The starting design was a 126-residue nanobody, modelled with all three of its binding loops against a largely helical patch of the regulatory protein RecX from a Marinimicrobia bacterium.

Target sequence: MPQITAIKVNKKRPNRRSIFIDGQFAFTVSEGIFFQHNLEEGGELSDKQIKELTTADEFYKAKQAAVNLLSYRPRSIKEVSNRLVQKGWNQDLADRVTGELVDKGYLNDEEFAAIFARDRAKNKCLGPVALKSELIKTGVAQKIIEKTIEAVYSKYPADELIQRLMKKRGIDLDVPLVKKEKQRFINLLKRKGFTWDQMESVVRNLSVKTAN

Starting nanobody: QVQLVESGGGLVQAGGSLRLSCAVSGRTSRLPAMGWFRQAPGKEREFVATINLILDETLYADSVKGRFTISRDTAKNMVFLQMNSLKIEDTALYYCAVAANFRFFDYSRPEAMNYWGQGTQVTVSS

Folding the sequences together gives this model.
């Protein structure tokens, strides 16, 4: 039977104990689990107990990694799950971690989508077509995307964002543009993801210098 | 906006026990940690115990480990500190504290806490 040969207090995390089995490091445990299972040097653990405790240790480490990611900025559930898999945890464990963080309220795709959309619309003047494409890539559900787009452009109307882009480019409706300048601005609005319906009055009101 | 109200302090003889309570109200969802700190006269505020609510872990200062137990009643939004085998050195003003920001992994630092109670006095006599 596997035997606990050493129990060491973790210097960096003093509430955790490193458990050595048959001379080799096996896993760490919380102080609560340590006492709950009556772990002691010379004690025996079954292969089933070792597997359960090792899995619990991996879950703890993955959860720490997820919390660290969230400490920098809000993230979608899919982003956190993908980052955990990139760090070497399997998909099932990543799903368990993200599921717990959702249940506890530390992950929320509605809140993430709202913050994401506000930044793109308010600060980057992104239109709804491009914003939808970016939100799809984050893995947020379609119903949340639709609700988020409706809400953000209610607060930051597309015509106001287009006017900000005109000002930034030095475009004045009272000053005719060279034909190429008008086309470049229209192309910019298309790249920013505005629809024709949103651009229509601005495009119609941009005058072009008469040739010759 | 979180409000904290401590109770349960008092005068006790060395070797005795006290249970401190902290009522937590306001925006209490998604709090990453709760804890107890203390400040003796002429000394800096020091860590006593915390619950990390994300990792489901408790942490204790070495000076109180084995004697104090932190716990929580989620339904009543209460945090408790059971203090057993009290020593004269435990005499201090005890503060309940709550973190609202999970940028810190080390909630034993006072800087990690965003809301503080007014404190409850614990005096241990010989």
């Amino acid at each position: 039977m596997p035997q606990i040969t050493a129990i060491k207090v973790n210097k960096k995390r003093p509430n955790r104990r490193s458990i050595f089995i048959d001379g080799q490091f096996a896993f760490t445990v919380s102080e609560g689990i340590f006492f709950q299972h009556n772990l002691e040097e010379g004690g025996e653990l079954s292969d089933k107990q070792i597997k359960e405790l090792t899995t619990a240790d991996e879950f703890y480490k993955a959860k720490q990694a997820a919390v660290n990611l969230l400490s920098y900025r809000p993230r979608s559930i899919k982003e956190v799950s993908n980052r955990l898999v990139q760090k070497g945890w399997n998909q099932d464990l990543a799903d368990r971690v993200t599921g717990e963080l959702v249940d506890k309220g530390y992950l929320n795709d509605e809140e993430f989508a709202a913050i994401f959309a506000r930044d793109r619309a308010k600060n980057k003047c992104l239109g709804p077509v491009a914003l939808k494409s970016e939100l799809i890539k984050t893995g947020v559900a379609q119903k949340i995307i639709e609700k988020t787009i409706e809400a953000v452009y209610s607060k930051y109307p597309a015509d106001e964002l287009i006017q900000r882009l005109m000002k930034k480019r030095g475009i004045d409706l009272d000053v005719p543009l060279v034909k190429k300048e008008k086309q470049r601005f229209i192309n910019l609005l298309k790249r920013k993801g505005f629809t024709w319906d949103q651009m229509e009055s601005v495009v119609r009101n941009l005058s072009v210098k008469t040739a010759n | 906006q979180v409000q904290l109200v401590e109770s349960g302090g008092g005068l006790v003889q060395a070797g005795g026990s006290l249970r401190l309570s902290c009522a937590v109200s306001g925006r209490t969802s998604r709090l990453p940690a709760m804890g107890w700190f203390r400040q003796a006269p002429g000394k800096e505020r020091e860590f006593v115990a915390t619950i990390n609510l994300i990792l489901d872990e408790t942490l204790y200062a070495d000076s109180v480990k084995g004697r104090f137990t932190i716990s929580r009643d989620t339904a009543k939004n209460m945090v408790f500190l059971q203090m057993n085998s009290l020593k004269i050195e435990d005499t201090a003003l005890y503060y309940c504290a709550v973190a609202a920001n999970f940028r810190f992994f080390d909630y034993s630092r006072p800087e990690a806490m965003n809301y503080w109670g007014q404190g409850t006095q614990v005096t241990v006599s010989s």

Residues are numbered sequentially along each chain, without an antibody numbering scheme. In CDR1, the binder's R30 and L31 met the target loop containing G105 and Y106. In CDR2, I54 rested against target V67 and Y106, L55 lay along target Y60, K63 and Q64, and D56 and E57 formed salt bridges with target K104 and R16, respectively. From CDR3, F102 covered target L70, S71 and Y106, while F105 leaned on target V67 and N68.

All structures here were computed, and each substitution's effect was inferred from a prediction of the interface rather than measured.

Round 1 tried R30S, and predicted binding was about the same. The arginine had lain against target G105 and Y106 and formed a salt bridge with E111. Serine gave up that bridge, stayed against Y106 and hydrogen-bonded to the G105 backbone, while binder I54 lost its backbone hydrogen bond to target K104. The bridge appeared dispensable, but the starting design was kept.

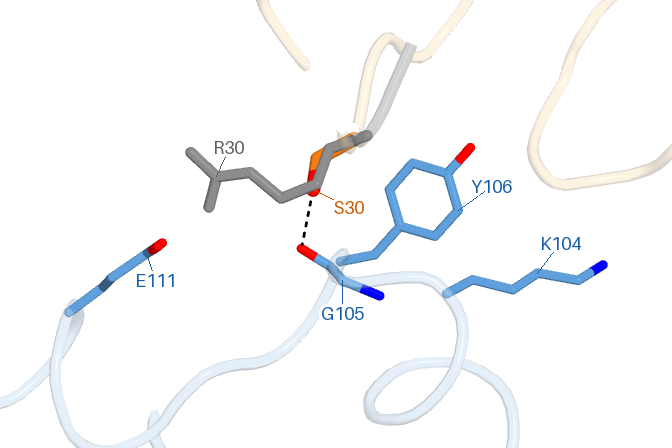
R30S, with the old side chain in gray, the new one in orange, and target K104, G105, Y106 and E111 in blue. Throughout, dashed lines are the polar contacts of just the one model drawn; the text follows the consensus of the predictions, so the two can differ.

In round 2, L55F was predicted to improve binding. Phenylalanine kept the leucine's contacts with target Y60, K63 and Q64 and also reached V67. A broad ring probably covers this helical surface more fully, enough to offset the loss of binder L53's backbone hydrogen bond to target K104 and binder E57's salt bridge to target R16. An unfavorable approach between binder D56 and target E100 also disappeared. This became the best design so far.

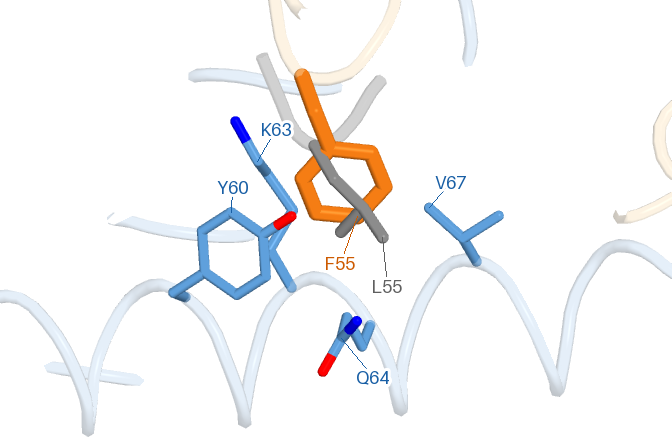
L55F beside target Y60, K63, Q64 and V67.

Round 3 tested E57W/F102W, which underperformed in silico and was dropped. At binder position 57, tryptophan traded a hydrogen bond to target Y60 for added contact with G32 and Q36. At 102 it picked up target V67, while binder F55 lost its hold on that residue. The bulkier rings may have disturbed the CDR2 fit, although neither substitution can be blamed alone.

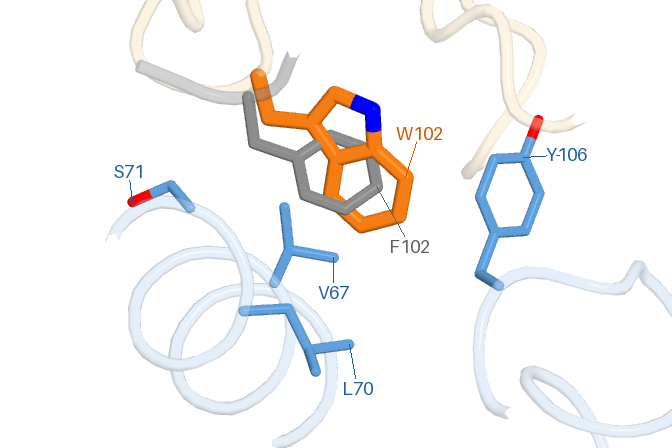
F102W with target V67, L70, S71 and Y106.

Round 4's S29F was predicted to be harmless, with no real gain. Neither serine nor phenylalanine made lasting contact with the target from this CDR1 position, which probably explains why so large a change in size mattered so little. It was not kept.

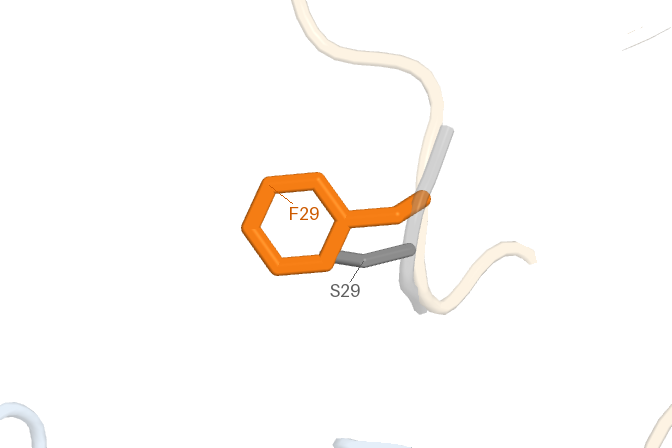
S29F, with no target residue close enough to be drawn.

With I54Y/F102S in round 5, predicted binding was far weaker. Binder I54 had nestled against target V67 and Y106, and F102 against L70, S71 and Y106. The variant could not be placed reliably, so its contacts are unknown. Enlarging one hydrophobic side chain while making the other small and polar may have spoiled the fit around Y106.

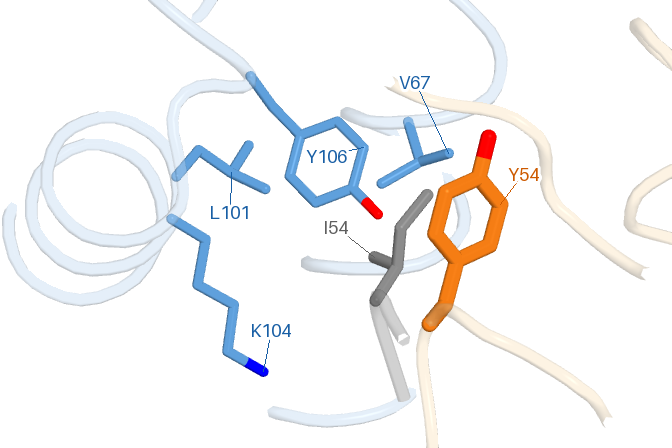
I54Y with target V67, L101, K104 and Y106.

Round 6 introduced F104N and left predicted binding essentially unchanged. This CDR3 phenylalanine had no consistent partner on the target, and asparagine only grazed target Q64, so the ring seemed to contribute little. The design carrying only L55F remained the best so far.

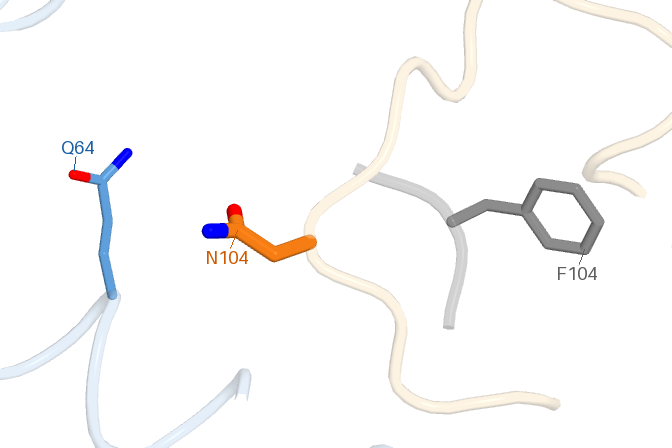
F104N near target Q64, with the old binder laid onto the new pose.

Round 7 combined S29F/R30G/F104N and outperformed the best design so far in silico. Glycine surrendered the arginine's salt bridge to target E111 and only brushed the target, but F29 now settled against target K104 and G105. Binder L53 gained a backbone hydrogen bond to target Y106, binder I54 lost its bond to target K104, and the new N104 found no steady partner.

Since S29F and F104N had each been neutral alone, the gain apparently needed R30G or the combination. One reading is that a small, flexible glycine let the neighboring ring reach the target. All three substitutions were carried forward alongside L55F.

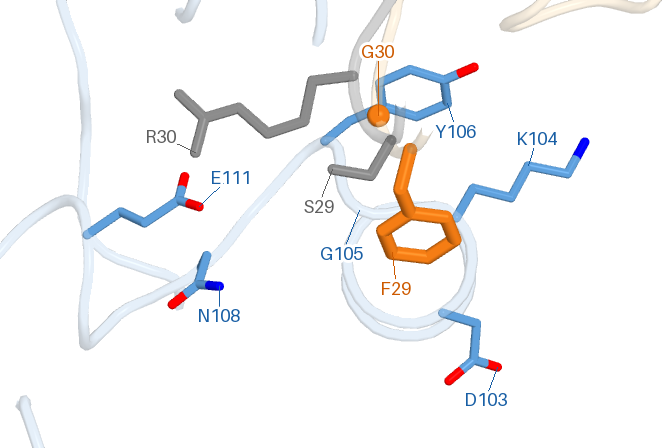
R30G and S29F with target D103, K104, G105, Y106, N108 and E111.

In round 8, I54E/F55K was predicted to bind far worse. Together the original CDR2 residues had covered target Y60, K63, Q64, V67 and Y106, and their replacement left no dependable pose. Burying a charge is costly unless an opposite charge is well placed to meet it, so the patch around V67 probably suits nonpolar side chains better.

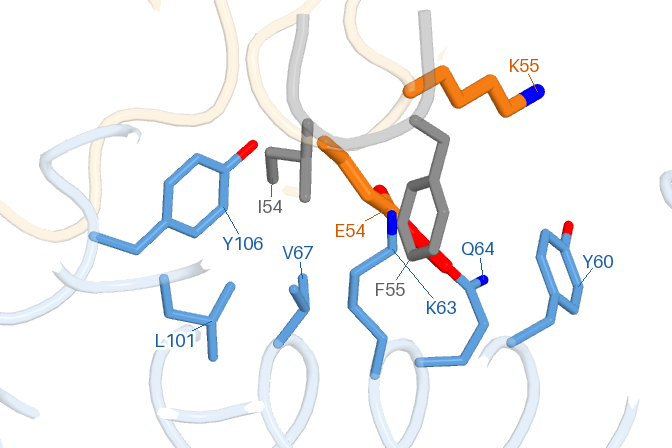
I54E and F55K with target Y60, K63, Q64, V67, L101 and Y106.

Round 9, P32S/F102R, was predicted to impair binding severely. Binder position 32 only skimmed target Y106 as either proline or serine. The clearer change was at 102, where phenylalanine had touched target V67, L70, S71 and Y106 and arginine held none of them steadily. A charged group seems ill suited to that largely nonpolar surface, though losing the proline's rigidity may also have mattered.

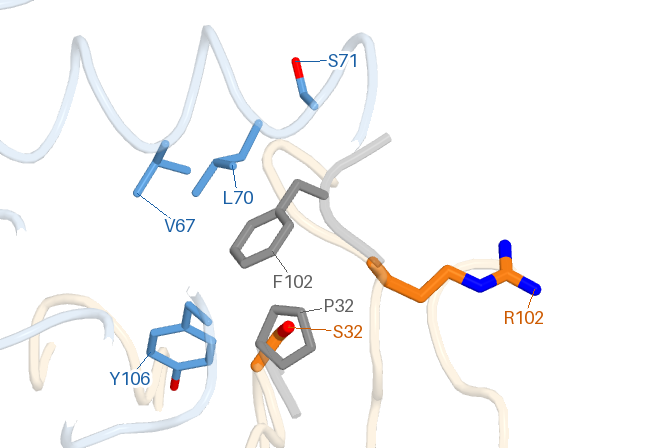
F102R and P32S near target V67, L70, S71 and Y106.

F29P/F102N followed in round 10, and predicted binding was weaker. Proline kept only a faint touch on target K104 and G105, where F29 had rested. Asparagine at 102 just reached target V67 and S71, letting go of L70 and Y106. Both substitutions removed aromatic surface from the interface, and either could account for the decline.

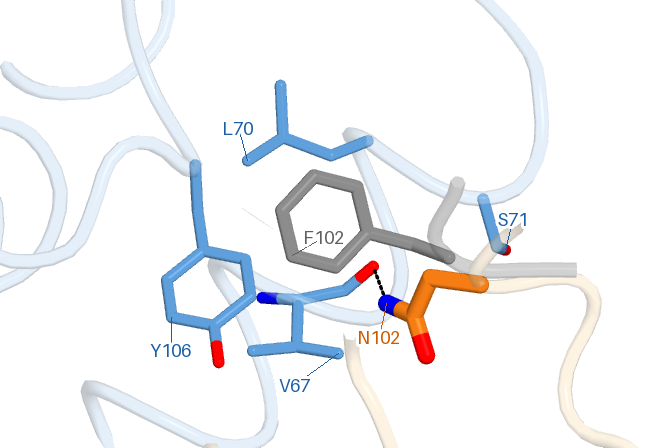
F102N with target V67, L70, S71 and Y106.

Round 11 tested P32D/F102L, which was predicted to be harmful. Leucine met the same target residues as F102, and aspartate, like proline, hardly engaged target Y106, so the local contacts do not explain the result. Elsewhere, binder F29 slipped off target K104 and binder F55 off target V67, suggesting a shift in how the loops sat.

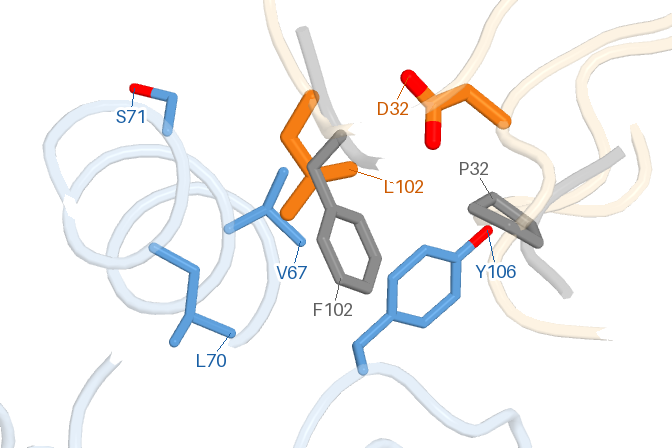
F102L and P32D beside target V67, L70, S71 and Y106.

In round 12, I54V/F55L/F105Y underperformed in silico. Valine still lay against target K63, V67 and Y106 but lacked the isoleucine's backbone hydrogen bond to K63, and leucine no longer reached V67. Binder F105 had rested on target N68 and S71, whereas tyrosine only grazed S71. Binder D56 also lost its salt bridge to target K104, although E57 gained one to target R13. Reversing the helpful L55F plausibly explains part of the loss.

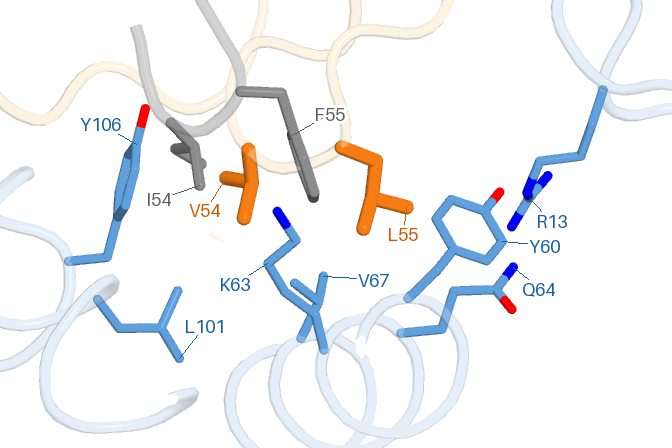
I54V and F55L with target R13, Y60, K63, Q64, V67, L101 and Y106.

Round 13 brought L53I/I54F, which was predicted to bind much worse. Binder position 53 lost its backbone hydrogen bond to target Y106, and 54 lost its own to target K63. The new ring spread onto target E100, L101 and K104, yet binder D56's salt bridge to K104 disappeared, as did binder F102's contact with target S71. Touching more of a target need not mean fitting it better, and this ring may have wedged its neighbors out of place.

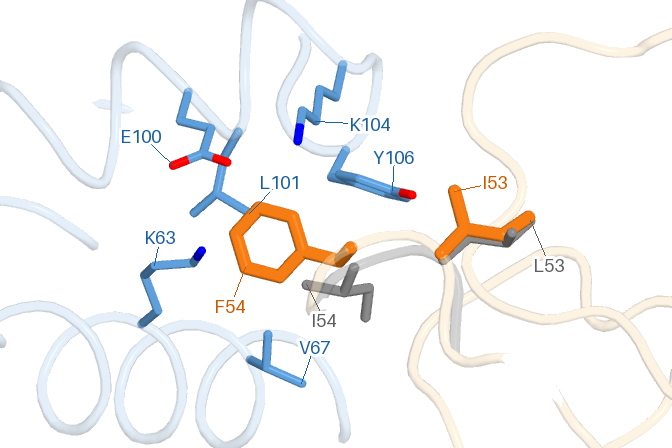
I54F and L53I among target K63, V67, E100, L101, K104 and Y106.

For G30K/I54M/F102R in round 14, predicted binding was far weaker. Binder G30 had been peripheral, while I54 and F102 had both pressed against target V67 and Y106. No trustworthy pose emerged to show the new contacts. F102R had also been part of the steep drop in round 9, which makes it a suspect without isolating it.

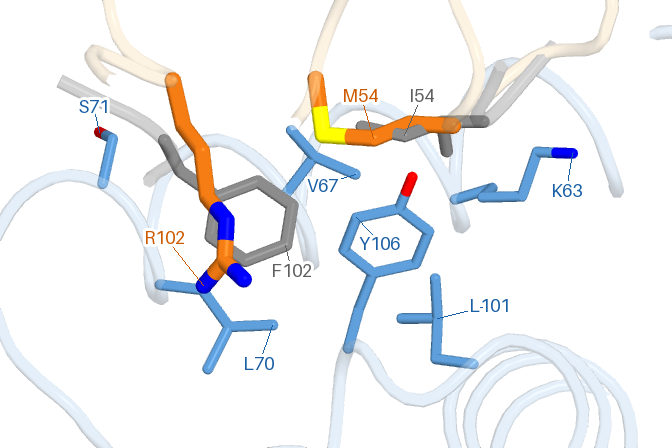
I54M and F102R with target K63, V67, L70, S71, L101 and Y106.

Round 15's L31K/F55Y/E57N was predicted to be very harmful. Beforehand, binder L31 had made a backbone hydrogen bond to target Y106, F55 had covered the target helix from Y60 to V67, and E57 had hydrogen-bonded to target Y60. The variant's placement was too uncertain to interpret. A new charge in CDR1, a hydroxyl on the CDR2 ring and the loss of the glutamate are all possible causes.

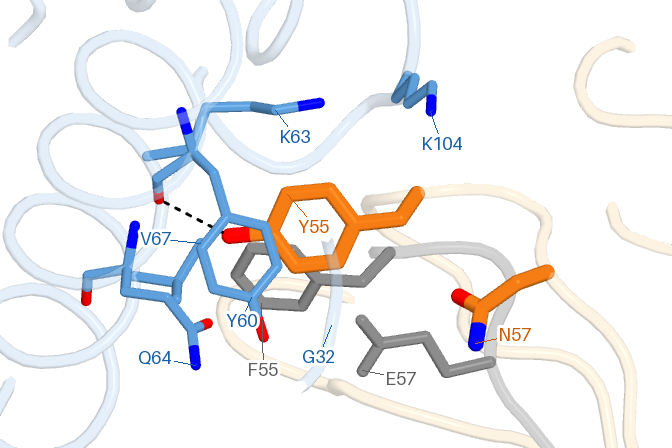
F55Y and E57N with target G32, Y60, K63, Q64, V67 and K104.

Round 16 tried G30R/F55L/F105Y, which was predicted to impair binding. Arginine recovered its salt bridge with target E111 and its place against G105 and Y106, but binder F29 came away from target K104 and G105. That supports the idea that the two side chains compete for space. Leucine at 55 lost target Y60 and V67, and tyrosine at 105 made no lasting contact. The round 7 design remained the best so far.

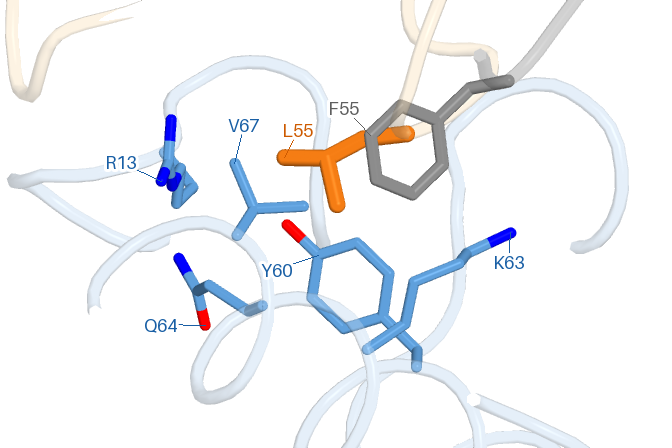
F55L with target R13, Y60, K63, Q64 and V67.

In round 17, F102V/F105Y was predicted to bind better. Valine kept contact with target V67 but gave up L70, S71 and Y106, and tyrosine left the spot on target N68 and S71 that binder F105 had occupied. Binder N104 now lay against those residues and hydrogen-bonded to N68. The lost contacts cannot explain a gain, but CDR3 may have resettled to let the two asparagines pair. Neither substitution was tested alone, and both were kept.

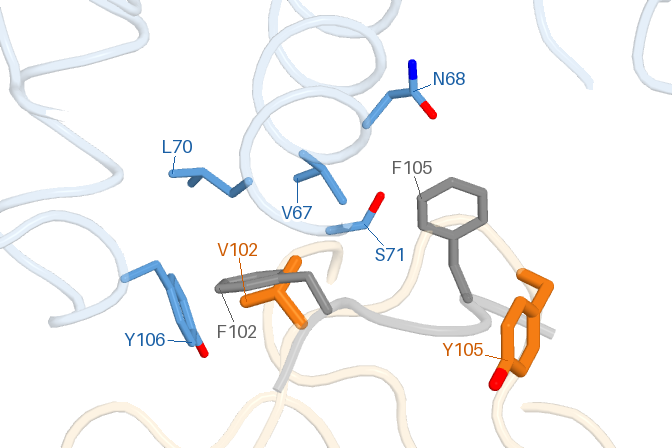
F102V and F105Y with target V67, N68, L70, S71 and Y106.

That design, S29F/R30G/L55F/F102V/F104N/F105Y, was the best overall. Its interface was modelled with confidence, and its predicted binding was far stronger than that of the start.

Final nanobody: QVQLVESGGGLVQAGGSLRLSCAVSGRTFGLPAMGWFRQAPGKEREFVATINLIFDETLYADSVKGRFTISRDTAKNMVFLQMNSLKIEDTALYYCAVAANVRNYDYSRPEAMNYWGQGTQVTVSS

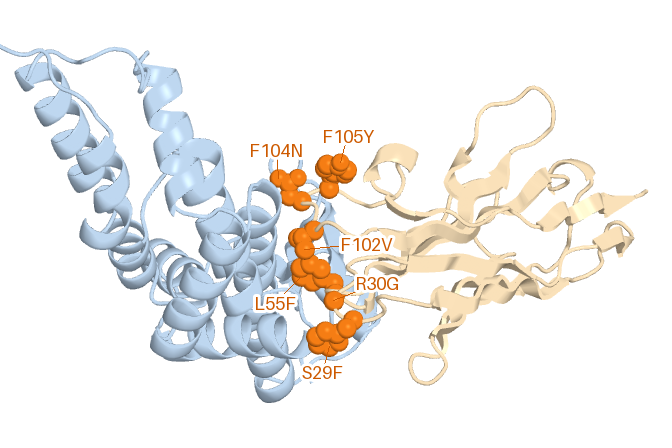
The whole final complex, with the target in pale blue, the binder in pale orange and the side chains that differ from the start as orange spheres.

Against this face of RecX, the predictions favor a hydrophobic center in CDR2, with isoleucine at binder position 54 against target V67 and Y106, and phenylalanine at 55 along target Y60, K63, Q64 and V67. F55 has the cleanest evidence, since it helped on its own. Every design that replaced I54 did worse, though always with other substitutions present. Beside this center, binder D56 supplies a salt bridge to target K104, and E57 a hydrogen bond to target Y60.

In CDR1, the favored arrangement is an aromatic ring at 29 against target K104 and G105, glycine next to it, and L31's backbone hydrogen bond to target Y106. In CDR3, it is valine at 102 against target V67 and asparagine at 104 bonded to target N68, accompanied by Y105. Hydrophobicity alone was no guarantee at 102, since designs with leucine or tryptophan there also fell behind.

The predictions discourage combinations that put charges at binder positions 54 and 55, a bulky ring at 54, or a polar or charged residue at 102. They favor side chains that fit alongside their neighbors over those that simply touch more of the target.